Client: How does a binder cover a greasy helical surface with an asparagine in its midst and charges around its rim? That is the problem at this site on an arthropod GBD/FH3 domain-containing protein.

The target sequence is: MDSRIGLDYIVENRDYISKLGTALDTNNVVVKKQVFELLSALCAYNADGYARAIETLEFYKNLKNERYRFKIVINELEKATSVDYQVALLAFINCVIISATNLQDRIRIRNELIGE

The starting minibinder, of 93 residues, is: NKTEQQLLDILEDLLDVAMILIRRLGEKHDSKSVAKIAKRLVKYPLIIFFALVKKDGDSKDDAADMIKSIKSSKRYKRLMKAAKDLIDWYANN

Here is the predicted structure of the unmutated complex.
Amino acid sequence: MDSRIGLDYIVENRDYISKLGTALDTNNVVVKKQVFELLSALCAYNADGYARAIETLEFYKNLKNERYRFKIVINELEKATSVDYQVALLAFINCVIISATNLQDRIRIRNELIGE
Amino acid sequence: NKTEQQLLDILEDLLDVAMILIRRLGEKHDSKSVAKIAKRLVKYPLIIFFALVKKDGDSKDDAADMIKSIKSSKRYKRLMKAAKDLIDWYANN
Repeated sequence: MDSRIGLDYIVENRDYISKLGTALDTNNVVVKKQVFELLSALCAYNADGYARAIETLEFYKNLKNERYRFKIVINELEKATSVDYQVALLAFINCVIISATNLQDRIRIRNELIGE
Repeated sequence: NKTEQQLLDILEDLLDVAMILIRRLGEKHDSKSVAKIAKRLVKYPLIIFFALVKKDGDSKDDAADMIKSIKSSKRYKRLMKAAKDLIDWYANN
């Protein structure tokens, strides 16, 4: 119940997209891990939560002038040295794939991960 | 709600991404390091996938029947062999 209230608040309050996306722009692995764990929970929560997670990555992509919205995830996975952080990154990737609503979205996501 | 083949489509997508990531890491890291990470890259999709299958079932019995059907299928066994073969390659080279 308490986690649902927090997730509903984030889903409904779009100002948090920029806060979450900006929080990823850091060298602090603990902060990044916490953000990806929250994005995974959003993805799994409902369709609006999935949309908010994708919007957060879009914001980050535009903030860093990256080509692909999943660039941050792949870069972090390639750099990660701690098991806990690697697990959090993998959980997020898997949650995105599972939460994609149709085959065309899954193909698009896969292509963006590959196009690194 | 999902059919067995729709669920296997999702598993294939999860494992395809995992195997792509394993190969990408192999371009930047030594084989023993990659083999350790590769086991996690395959294990985690499986945990998530079977959690999805359990959640998708209308009952505990329906979910158990679906899990049994998936694990006995040729498609599942082929996907698991492909993932295992890639992990073994990095463990031995």

Consultant: It has to bury hydrocarbon while accommodating polar groups that lose their water. Here, two binder helices face the site. All the structures and binding effects I describe are computed predictions, not experimental findings. Each variant carries a mutation in the binder and is compared with the parent, the best design so far.

Client: What does Asp13 to Gln do to complex formation?

Consultant: It is predicted to leave it about the same, so the parent stays. Asp13, on the binder's first helix, forms a salt bridge with target Arg106. Glutamine is polar but uncharged, and although its placement is uncertain, the tie suggests the charge is dispensable in this parent.

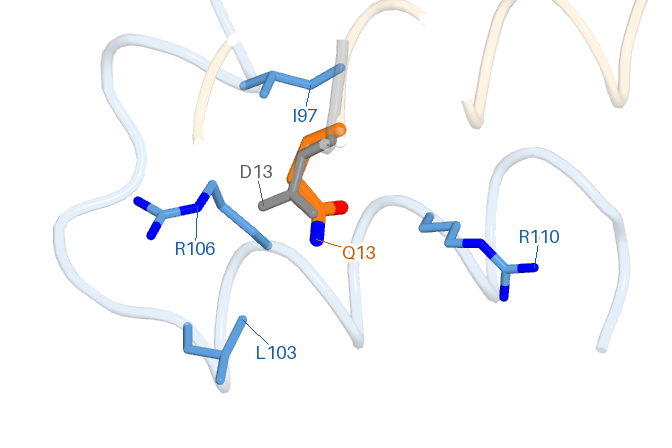
Asp13 to Gln, with the old side chain gray, the new one orange and target residues, including Arg106 and Arg110, blue. In every panel, a dashed line is a polar contact in that particular model; some don't hold up in repeat predictions, and the text doesn't count them.

Client: True or false: the Arg40 to Lys variant binds less tightly than the parent.

Consultant: False; predicted binding is roughly equal, and arginine stays. Arg40, on the second helix, rests against target Val83. Lysine has no reliable pose, but its similarly long, positive side chain may serve as well.

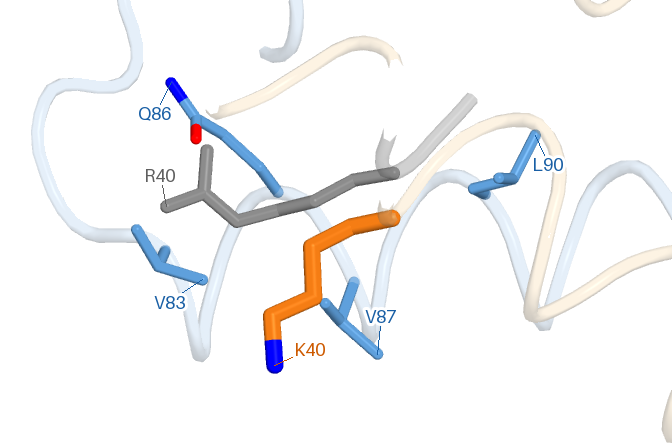
Arg40 to Lys, with target Val83, Gln86, Val87 and Leu90.

Client: For binding, is Ile10 to Trp an upgrade or a downgrade?

Consultant: A predicted downgrade. Ile10, on the first helix, only grazes target Ile98 and Arg106. The much larger indole ring may not fit there, though without a dependable structure that is an inference.

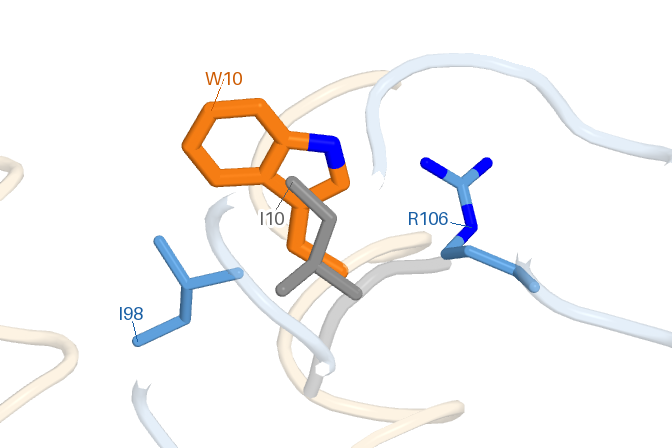
Ile10 to Trp, with target Ile98 and Arg106.

Client: If the Arg24 to Trp variant were built, would it beat the parent?

Consultant: Probably not; it is expected to fall short. Arg24 reaches from the first helix to hydrogen-bond with the backbone of target Ile114. Tryptophan cannot be placed with confidence, and its rigid ring may be unable to reproduce that flexible reach.

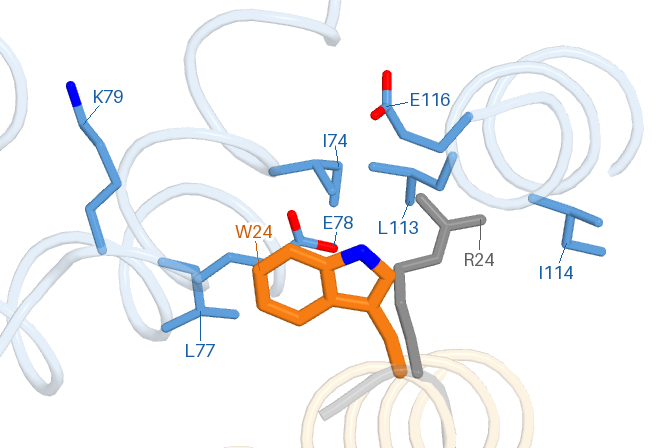
Arg24 to Trp, laid onto the parent's pose, with target residues including Leu77, Glu78, Leu113 and Ile114.

Client: How about the effect of Lys28 to Arg on complex formation?

Consultant: Little change is predicted, so lysine remains. Lys28, on the first helix, lies against target Glu78 and forms a salt bridge with it. Arginine's position is unresolved, but it preserves the positive charge, which could explain the tie.

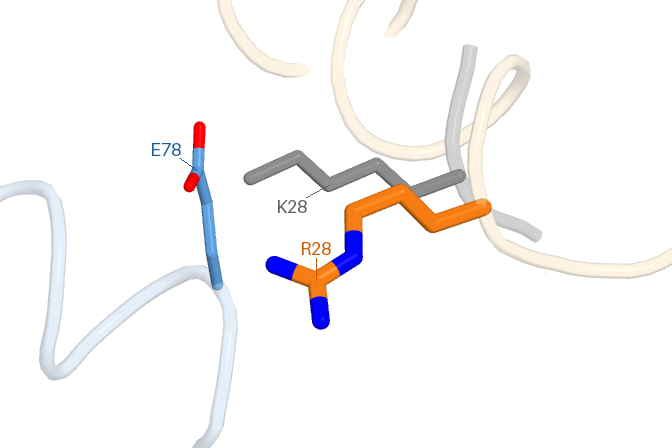
Lys28 to Arg, with target Glu78.

Client: Is it true that Lys55 to Leu weakens binding?

Consultant: No; computed binding is about equal, and the parent stands. Lys55, on the second helix, hardly reaches target Ala44, and leucine has no well-defined placement. This position is probably too peripheral for the swap to matter.

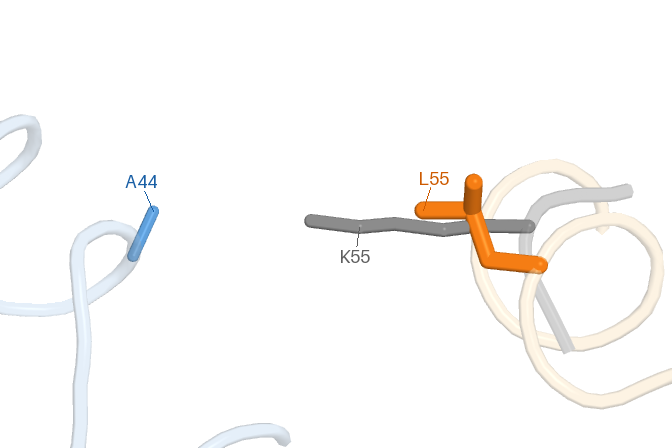
Lys55 to Leu, with target Ala44.

Client: Upgrade or downgrade: Pro45 to Ile?

Consultant: A predicted upgrade, and this becomes the parent. Both residues sit against target Asn94, but proline lacks the backbone NH that a helix uses for hydrogen bonding, so isoleucine plausibly steadies the second helix while keeping a compact nonpolar contact. Elsewhere, binder Ile10, Val17 and Leu21 gain contacts with target Arg106, Ile114 and Leu90, respectively. Binder Leu25 loses target Glu78, and binder Tyr44 loses target Val87.

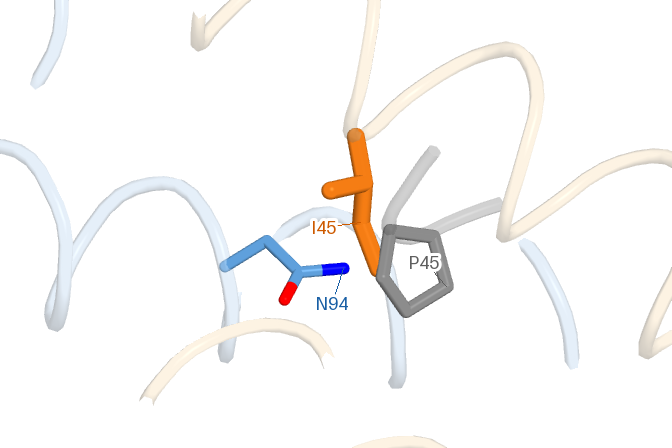
Pro45 to Ile, with target Asn94.

Client: Would a Leu21 to Pro variant outdo this new parent?

Consultant: Probably not; it is predicted to fall far short. Leu21 nestles among target Leu77, Leu90 and Ile93. No trustworthy pose emerges for proline, which would likely both vacate that hydrophobic patch and distort the binder's first helix.

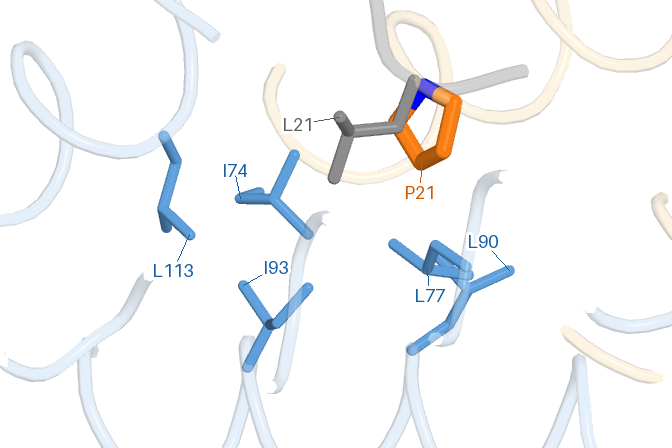
Leu21 to Pro, with target residues including Leu77, Leu90 and Ile93.

Client: What do you predict for Ile45 to Ser?

Consultant: Complex formation is predicted to be disfavoured. Serine replaces packing against target Asn94 with a hydrogen bond to it. Binder Arg24 and Tyr44 gain contacts, but binder Val17 and Ile37 lose some, and the salt bridge from binder Arg40 to target Asp84 disappears. Apparently the new bond does not repay the lost nonpolar bulk.

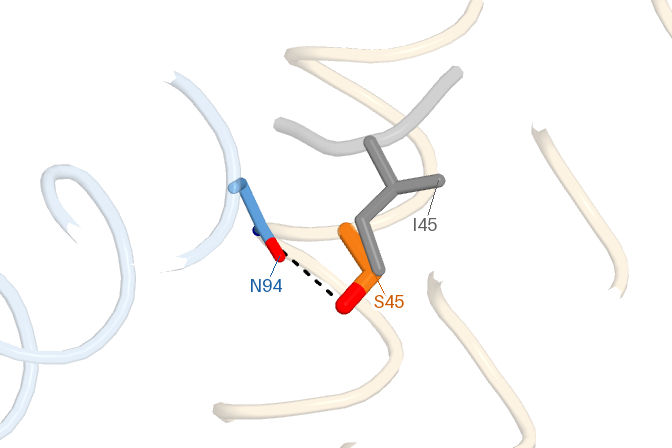
Ile45 to Ser, with target Asn94.

Client: True or false: Ile45 to Tyr gives looser binding than the parent.

Consultant: True, far looser in the prediction. Isoleucine fits against target Asn94, whereas tyrosine has no reliable placement and may simply be too large. Together with proline and serine, this suggests the position prefers a medium-sized hydrophobic residue compatible with a helix.

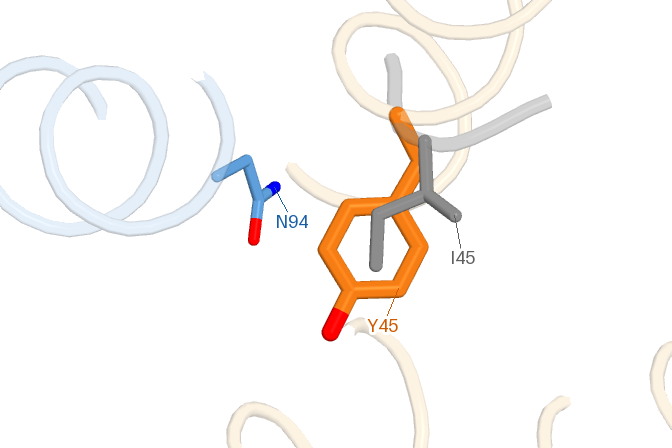
Ile45 to Tyr, with target Asn94.

Client: With Ile45 in the parent, is Lys28 to Arg a step up or down?

Consultant: Neither; it is modelled as a sideways move and is not kept. Lys28 now only brushes target Glu78, and arginine makes no lasting contact with the target, so neither seems to contribute much.

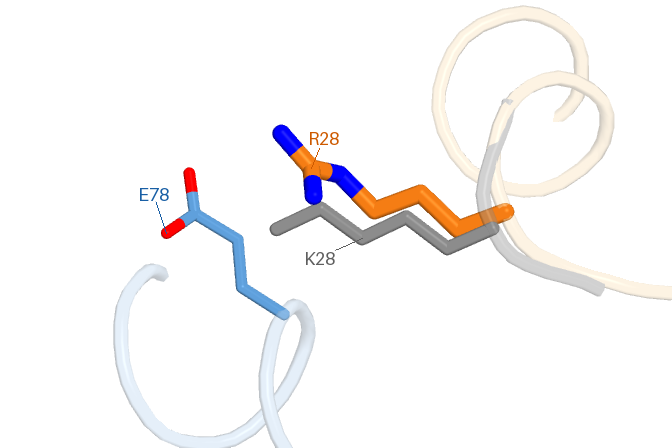
Lys28 to Arg, with target Glu78.

Client: Assuming Asp13 to Trp were built, would it bind better than the parent?

Consultant: Probably not; it is expected to be far worse. In this parent, Asp13 forms salt bridges with target Arg106 and Arg110. Tryptophan, whose pose is uncertain, cannot replace them. Since neutral glutamine is tolerated in the starting design, bulk may matter more than the lost charge.

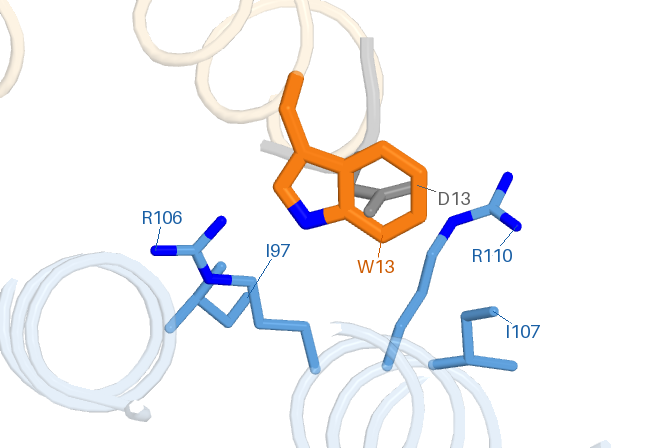
Asp13 to Trp, with target Ile97, Arg106, Ile107 and Arg110.

Client: How does Ile48 to Thr affect complex formation?

Consultant: It is predicted to be strongly favoured, and this variant becomes the parent. Ile48, on the second helix, leans on target Asn94 and Ile98; threonine instead hydrogen-bonds to that asparagine. It keeps a branched shape while adding a hydroxyl, which plausibly satisfies an amide otherwise covered by hydrocarbon.

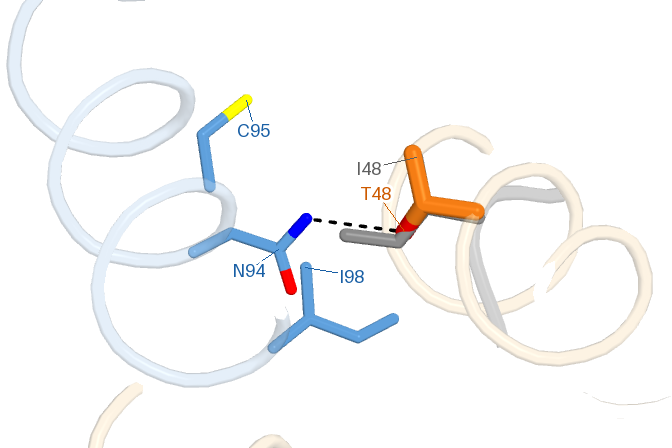
Ile48 to Thr, with target Asn94, Cys95 and Ile98.

Client: True or false: the Tyr44 to Ser variant binds less tightly than that parent.

Consultant: True; it is predicted to bind much less tightly. Tyr44, on the second helix, now spans target Ala91, Asn94 and Cys95, while serine scarcely reaches the alanine. Binder Thr48 trades its hydrogen bond for contact with target Ile98, and binder Val17 loses target Ile114. The ring may both cover the surface and keep its neighbours aligned.

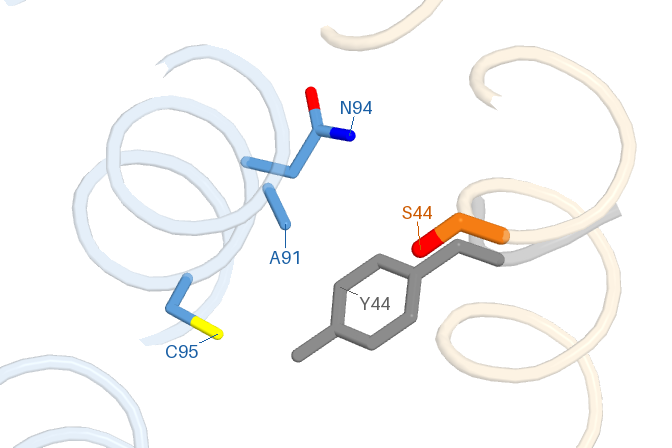
Tyr44 to Ser, with target Ala91, Asn94 and Cys95.

Client: And is Tyr44 to Asn an upgrade or a downgrade?

Consultant: A large predicted downgrade. The new side chain still touches target Ala91 and hydrogen-bonds to target Asn94, but gives up target Cys95. Binder Leu14, Val17 and His29 lose contacts, although binder Arg40 and Thr48 gain some. A small polar residue seems a poor substitute for the broad ring, even when it finds a partner.

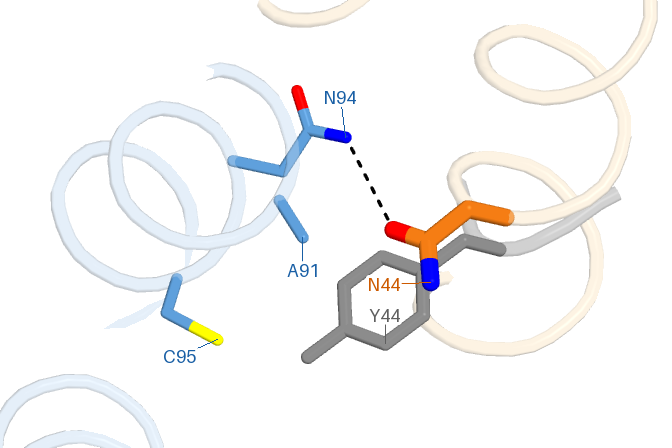
Tyr44 to Asn, with target Ala91, Asn94 and Cys95.

Client: Would Ile37 to Val, if built, beat the parent at binding?

Consultant: Most likely, yes; it is predicted to be better and is carried forward. On the second helix, valine meets target Val83, Gln86 and Val87 just as isoleucine does, so those contacts do not explain the gain. Binder Leu25 newly touches target Gln86, perhaps because the smaller side chain lets the binder settle closer.

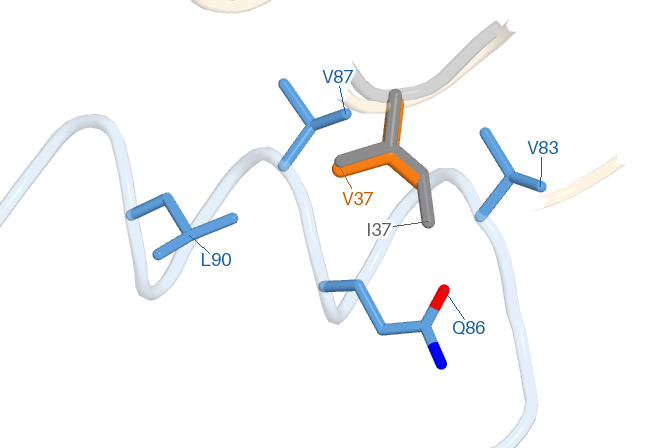
Ile37 to Val, with target Val83, Gln86, Val87 and Leu90.

Client: Which design comes out best overall?

Consultant: The one combining Pro45 to Ile, Ile48 to Thr and Ile37 to Val. It is predicted to bind far better than the start, with a confidently modelled interface.

Its sequence is: NKTEQQLLDILEDLLDVAMILIRRLGEKHDSKSVAKVAKRLVKYILITFFALVKKDGDSKDDAADMIKSIKSSKRYKRLMKAAKDLIDWYANN

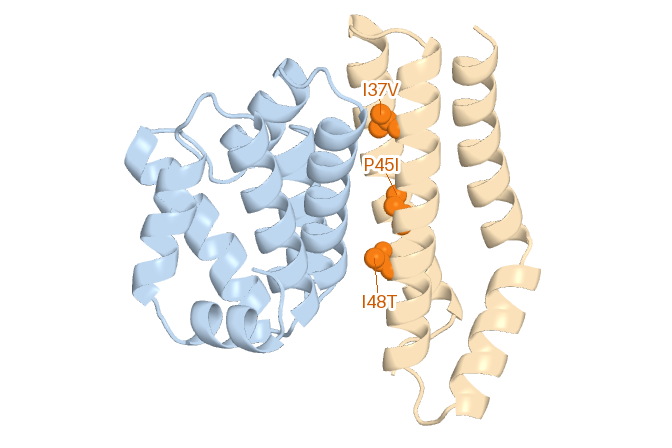
The whole final complex, with the target pale blue, the binder pale orange and side chains that differ from the start as orange spheres.

Client: So what does this target want from a binder?

Consultant: The predictions favour a hydrophobic face with precisely placed polar groups. Binder Leu14, Val17, Ile20, Leu21, Leu41 and Leu52 cover the target's leucines and isoleucines, although among these only Leu21 is probed by a mutation. Around target Asn94, the preferred binder residues are a broad ring at 44, a medium aliphatic side chain at 45 and a small hydrogen-bonding threonine at 48. At binder position 37, valine is favoured over isoleucine.

At the rim, binder Asp13 and Arg40 pair with target Arg106 and Asp84, while binder Arg24 and His29 hydrogen-bond to the target's backbone. Conservative swaps at binder positions 13, 28 and 40 make little predicted difference where tried.

The predictions argue against proline at binder positions 21 and 45, tryptophan at 10, 13 and 24, tyrosine at 45, and small polar residues at 44 or 45. A hydrogen bond to target Asn94 accompanies a gain from position 48 but losses from 44 and 45, so it appears worthwhile only where it displaces no essential packing.